Side-chain replacements in a nanobody against a Micrococcus FHA domain-containing protein

The target was an FHA domain-containing protein from Micrococcus.

Target sequence: GRPAAQPTGPALELDGRLLPLDGDDLILGRSAERADLVIPDSSVSREHLRLLTVGSTVTLLDLGSRNGVQVNGRRVEGSTTLRDGDVVTVGQTELLFFGGTGGRP

Starting nanobody, numbered sequentially along the chain: EVQLVESGGGLVQPGRSLTLSCAASGFTDDFDVMGWYRQAPGKQRELVAAIIGDVDSYIDSVRGRFTISRDNAKNSIYLQMNSLRPEDTALYYCARRPPTGTVAERRKYWGQGTQVTVSS

Predicted structure:
């Protein structure tokens, strides 16, 4: 379970559970062996998309997935930058993007 | 086998500019992350700028001052560093991150580093 402390970095939410983006370069997909973020959905490719974090910016790249990637209902053509509150759809799975608290003075 | 060779570091005064270059041997493609990391003494290595696809990204402390670019014809990436500050002093590494393989395999491609020192 997720502790009550707010994460400082970006995360995805799946079914109310936070999946922190632990690392600056992560693969999301169905394969437990090859993906860093595992989505148990048969409509998701084994290596479906890539998430790159630089500072407060998270970029999503579709890795040529069979069923594609949508952000807020719109198909991603290659890559896109995620914003807090974006809904990412892969296969039949929806993930809510949480941008984190960002940098502070 | 991909090899990465950095150049362009040096000692400069605050406010000046440097351009770092990184030549890659072998193939690179749009699914790769190409990036610049830096490591100051006593600090962890941090990703400061990267390109994936046609999107470039930067940490906040360098945004507006640093520009990463890619020349696919030369298999090279560059980091234009303007308005340099003493806190930018670090060993700068070029990195290539392919999209396939284990986590460790995806993270093994580093250059040797080029030193940037910003001091009066």

All structures and binding outcomes here were computed, not measured.

Trial 1 made the replacement D30N in the binder's CDR1, where the aspartate only grazed target L61. Predicted binding was unchanged, and the starting design remained the parent, the best design so far. The asparagine was equally peripheral, suggesting that charge mattered little here.

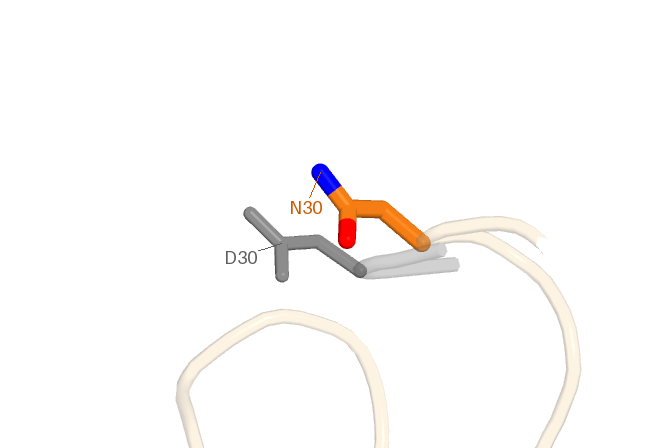
D30N, with the old side chain gray and the new one orange; target residues, blue in close-ups, are too distant to appear. In every panel, a dashed line is a polar contact in that particular model; the text follows the consensus of the predictions, so the two can differ.

Trial 2, V103A, shortened a CDR3 valine that lay at the edge of target D36. The model tolerated it without preferring it, so it was not kept. Alanine made the same marginal contact, and the extra methyl groups seemed dispensable.

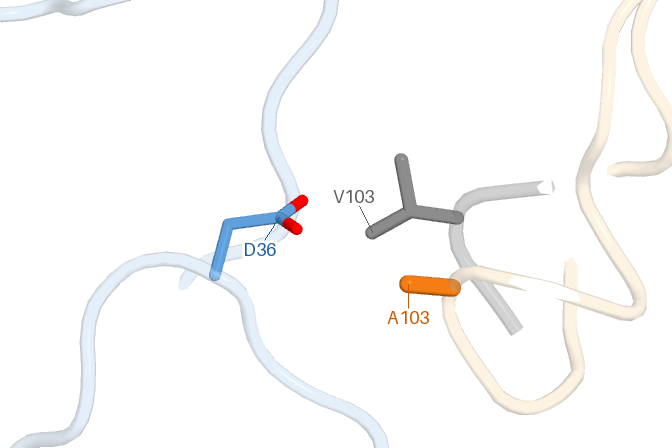
V103A beside target D36.

Trial 3 was Y58I/R106L. In CDR2, Y58 brushed target V54, while R106 in CDR3 lay against target I27 and formed a salt bridge with target D36, close to the like charge of target R50. The pair was expected to hurt and was dropped. I58 remained peripheral, and L106 kept the I27 contact but lost the bridge. The missing charge was a plausible cause, although binder R97 gained salt bridges and neither replacement was tested alone.

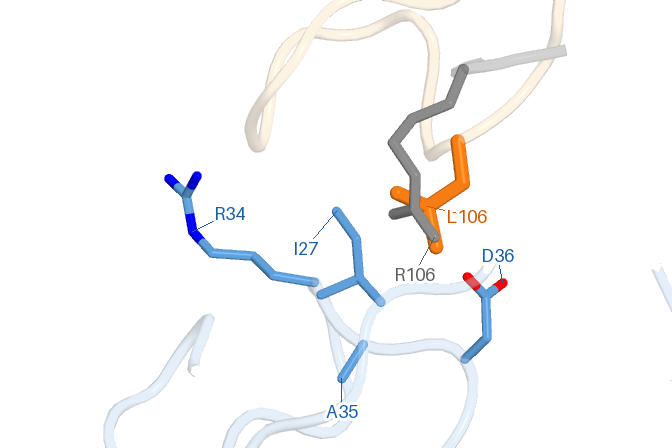
R106L among target I27, R34, A35 and D36, with the old binder overlaid on the new pose.

Trial 4, F31R, changed a CDR1 phenylalanine that rested on target L63 and had a backbone hydrogen bond with target R50. By the model, this variant was more likely to bind, and it became the parent. R31 kept the hydrogen bond and gave up L63. Elsewhere, binder V103 settled against target D36, and binder R106 was no longer close to target R50, so the benefit may have been indirect.

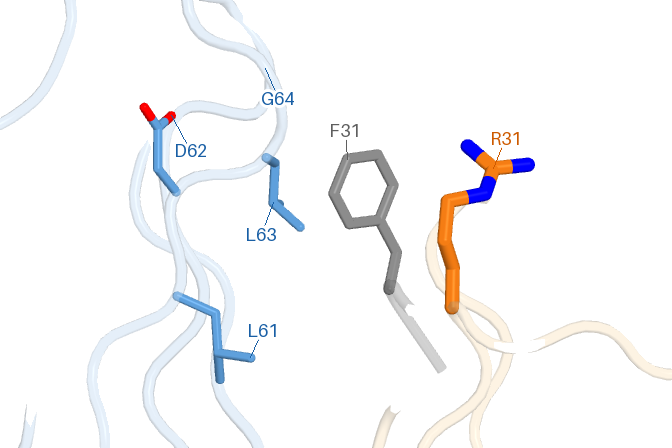
F31R near target L61, D62, L63 and G64.

Trial 5, R97W/R106Y, exchanged two CDR3 arginines for aromatics. R97 had leaned on target D25, while R106 had engaged target I27, D36 and the R34 backbone. The combination was predicted to be severely damaging, and the parent stood. W97 hydrogen-bonded to D25, but Y106 found no lasting partner, the binder shifted, and its R31 lost the bond to target R50. Added bulk and lost charge could both have contributed.

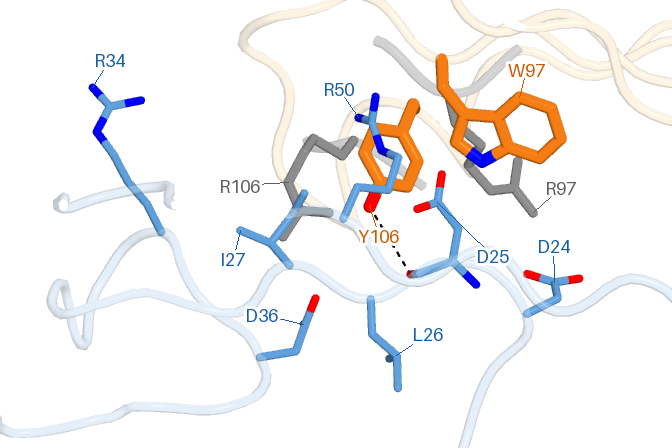
R97W/R106Y with target D24, D25, I27, R34, D36 and R50.

Trial 6 was V33F/S57G. V33 in CDR1 had contacted target R50 and L52, and S57 in CDR2 had contacted target V54. Together the replacements were expected to help, and both were carried forward. F33 spanned target D24, D25 and L52, while G57 largely let go of V54. Binder I52 gained contacts with target R50 and L52, and binder V55 with target T59. Fuller packing across the target's strands probably helped, though the credit could not be divided.

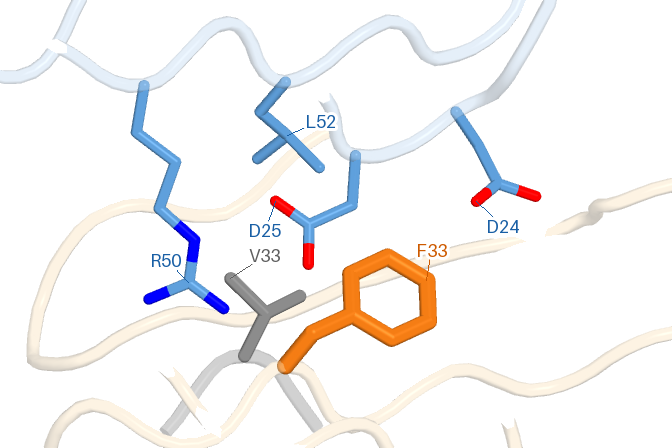
V33F with target D24, D25, R50 and L52.

Trial 7 made R106F alone, at the arginine that touched target I27, bonded to the R34 backbone and paired with D36. The model rated this variant less likely to bind, so arginine stayed. The ring only skimmed R34, and binder T102 and V103 lost their contacts with target E33. Arginine's charge and hydrogen bonds apparently held this stretch of CDR3 against the target loop.

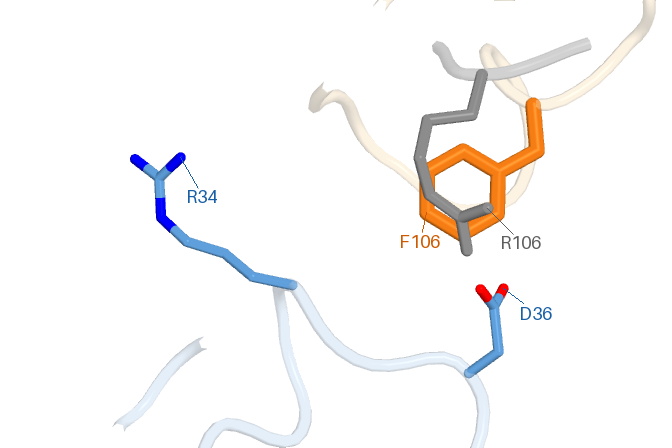
R106F near target R34 and D36, with the old binder overlaid on the new pose.

Trial 8, R97D, reversed the charge of a CDR3 residue that lay against target D25 and hydrogen-bonded to its backbone. The prediction hardly moved, and the parent was retained. D97 put a negative charge near D25, while binder P99 gained contact with target R50 and other CDR3 contacts lapsed. The contacts did not clearly explain this tolerance.

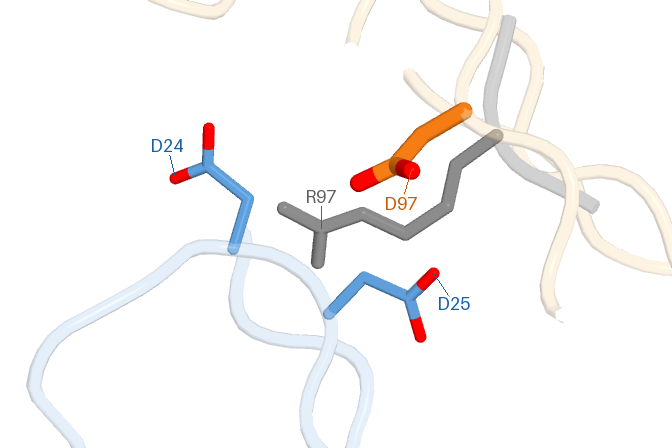
R97D beside target D24 and D25.

Trial 9, T100K, replaced a CDR3 threonine resting on target E47. It was expected neither to help nor to hurt, and was set aside. Lysine also touched E47 but formed no salt bridge, perhaps because a flexible charge gains little by leaving water.

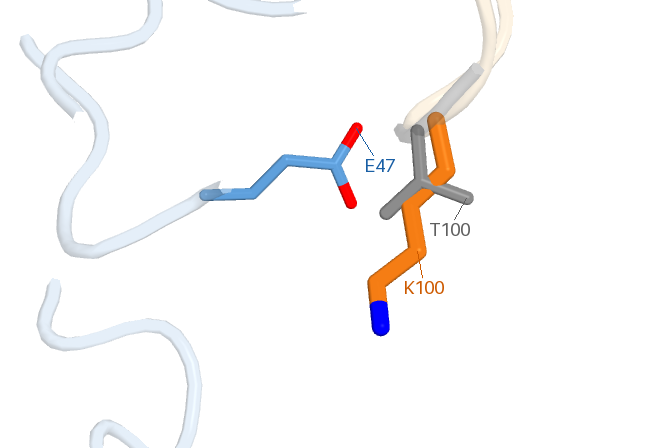
T100K beside target E47.

Trial 10 was R31A/P98F. R31 in CDR1 had its backbone bond to target R50, a residue that P98 in CDR3 touched only lightly. The pair was predicted to be tolerated, leaving the parent unchanged. A31 preserved the bond, which needed no particular binder side chain, and F98 found no stable contact to make use of its ring.

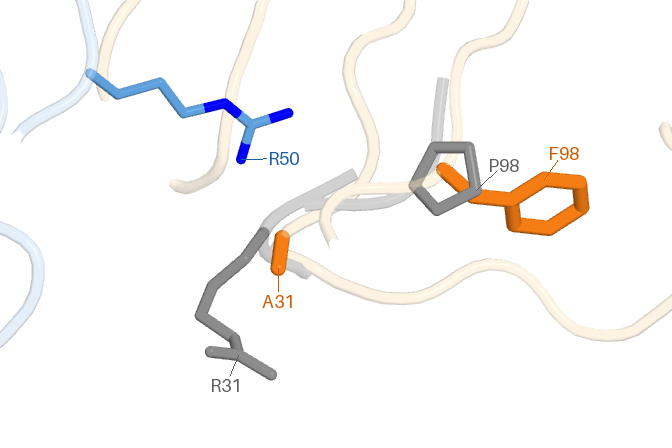
R31A/P98F near target R50.

Trial 11, R31G, removed the side chain altogether from the same CDR1 partner of target R50. By the model, binding was about as likely as before, and R31 stayed. Glycine also kept the backbone bond. The earlier gain from F31R may therefore have come more from removing phenylalanine than from adding arginine.

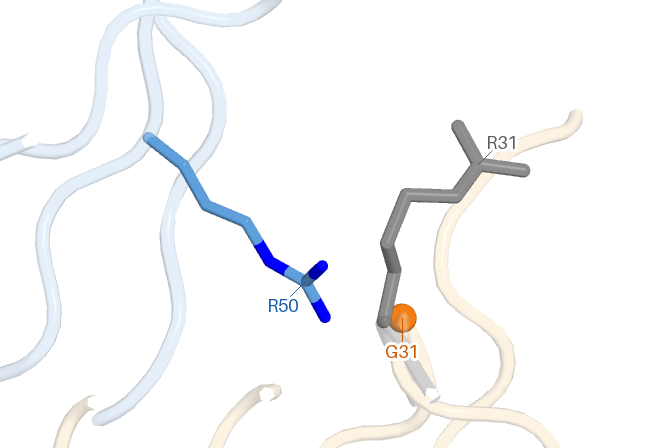
R31G near target R50.

Trial 12, T102D, altered a CDR3 threonine lying against target E33. The replacement was predicted to be neutral and was not adopted. D102 sat near the like charge of E33, a repulsion that surrounding water might have softened.

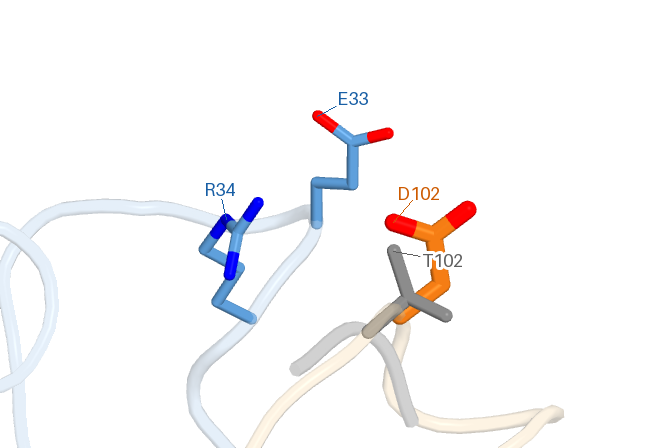
T102D with target E33 and R34.

Trial 13, F33Y, added a hydroxyl to the CDR1 ring covering target D24, D25 and L52. The model found little difference, so phenylalanine remained. Tyrosine kept those contacts and hydrogen-bonded to D24. That bond may only have repaid the cost of stripping water from the two groups.

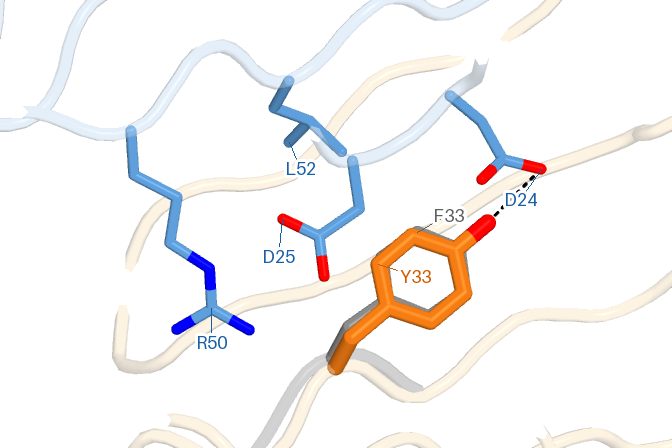
F33Y with target D24, D25, R50 and L52.

Trial 14, P99F, replaced a CDR3 proline that scarcely reached target I27 and R50. It was predicted to be advantageous and entered the parent. F99 pressed against target I27, R50 and L63 and made a backbone hydrogen bond with target R34. Binder G101 also bonded to R34, and binder R97 and R106 gained salt bridges to target D25. The ring likely covered an underused nonpolar patch, and losing proline may have freed the loop's backbone.

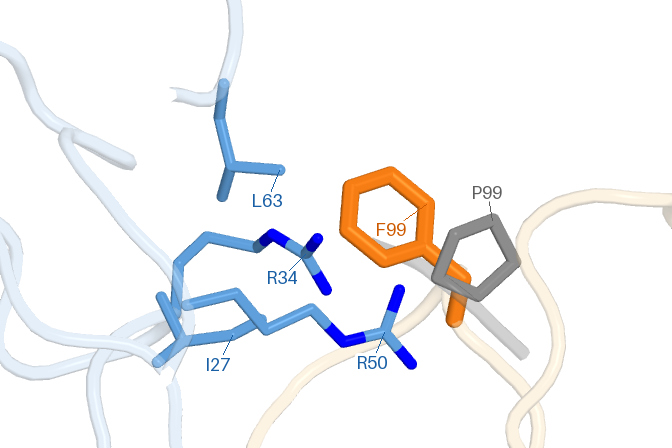
P99F among target I27, R34, R50 and L63.

Trial 15, A50E, enlarged a CDR2 alanine in faint contact with target L52 and V54. This was expected to hurt, and alanine was kept. Glutamate reached both residues, but binder F33 lost target L52 and binder I52 lost target L61. A carboxylate probably suited this hydrophobic surface poorly and crowded its neighbours.

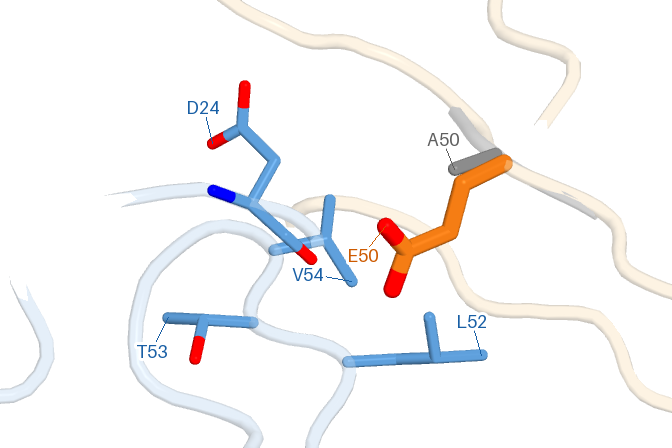
A50E with target D24, L52, T53 and V54.

Trial 16, I52M, changed the CDR2 isoleucine seated on target R50, L52 and L61. The variant was far less likely to bind, by the model, and was discarded. Methionine touched the same residues, yet binder F33, V55 and I59 lost their contacts with target D24, L61 and V54, respectively. Isoleucine's compact, branched shape may have supported the surrounding packing in a way a flexible chain could not.

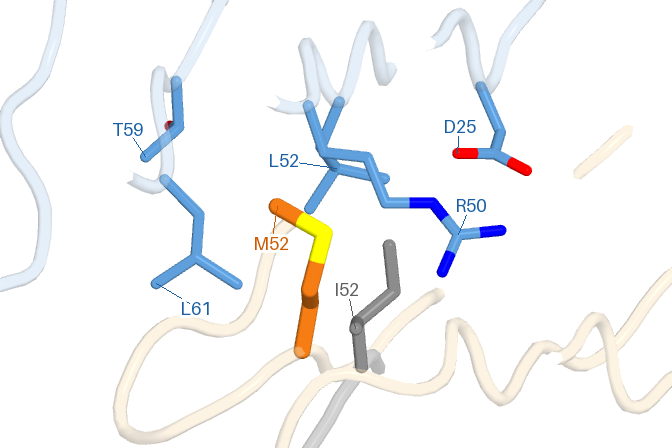
I52M with target D25, R50, L52, T59 and L61.

Trial 17 was F33K/R106Q. F33 in CDR1 had covered target D24, D25 and L52, while R106 in CDR3 had bridged target D25 and D36 and touched I27. The model predicted heavy damage, and the parent stood. K33 formed a salt bridge with D24 and still touched D25 and L52, but Q106 merely grazed target I27 and R34. Losing arginine's bridges fitted the earlier results at 106, though losing the ring may have added to the cost.

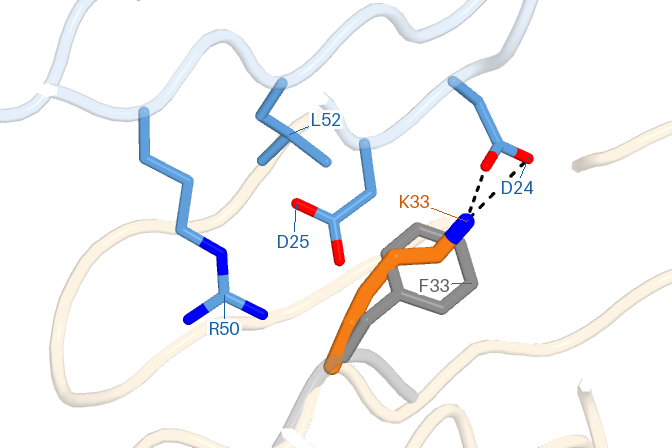
F33K with target D24, D25, R50 and L52.

The best design overall carried F31R/V33F/S57G/P99F and was, by the model, far more likely to bind than the start, with a confidently predicted interface.

Final sequence: EVQLVESGGGLVQPGRSLTLSCAASGFTDDRDFMGWYRQAPGKQRELVAAIIGDVDGYIDSVRGRFTISRDNAKNSIYLQMNSLRPEDTALYYCARRPFTGTVAERRKYWGQGTQVTVSS

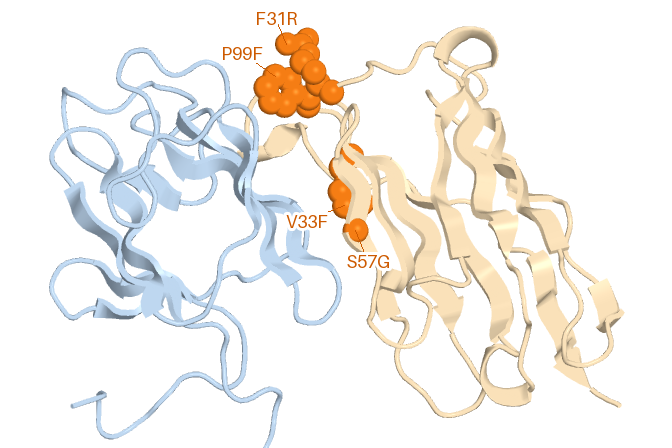
The final complex, with the target pale blue, the binder pale orange and side chains differing from the start as orange spheres.

The predictions favored close nonpolar packing on the target's strands, bordered by polar contacts. On the binder, that meant isoleucine at 52 against target R50, L52 and L61, phenylalanine at 99 against target I27, R50 and L63, and a small residue at 50. Either phenylalanine or tyrosine suited binder position 33, in designs that also had glycine at 57. Arginine was favored at 106, facing target D25 and D36, and every variant lacking it fared worse. Position 31 appeared to work through its backbone, accepting arginine, alanine or glycine, while 30, 97, 98, 100, 102 and 103 each tolerated a change. The predictions argued against glutamate at 50, methionine at 52, an uncharged residue at 106 and, by inference, phenylalanine at 31.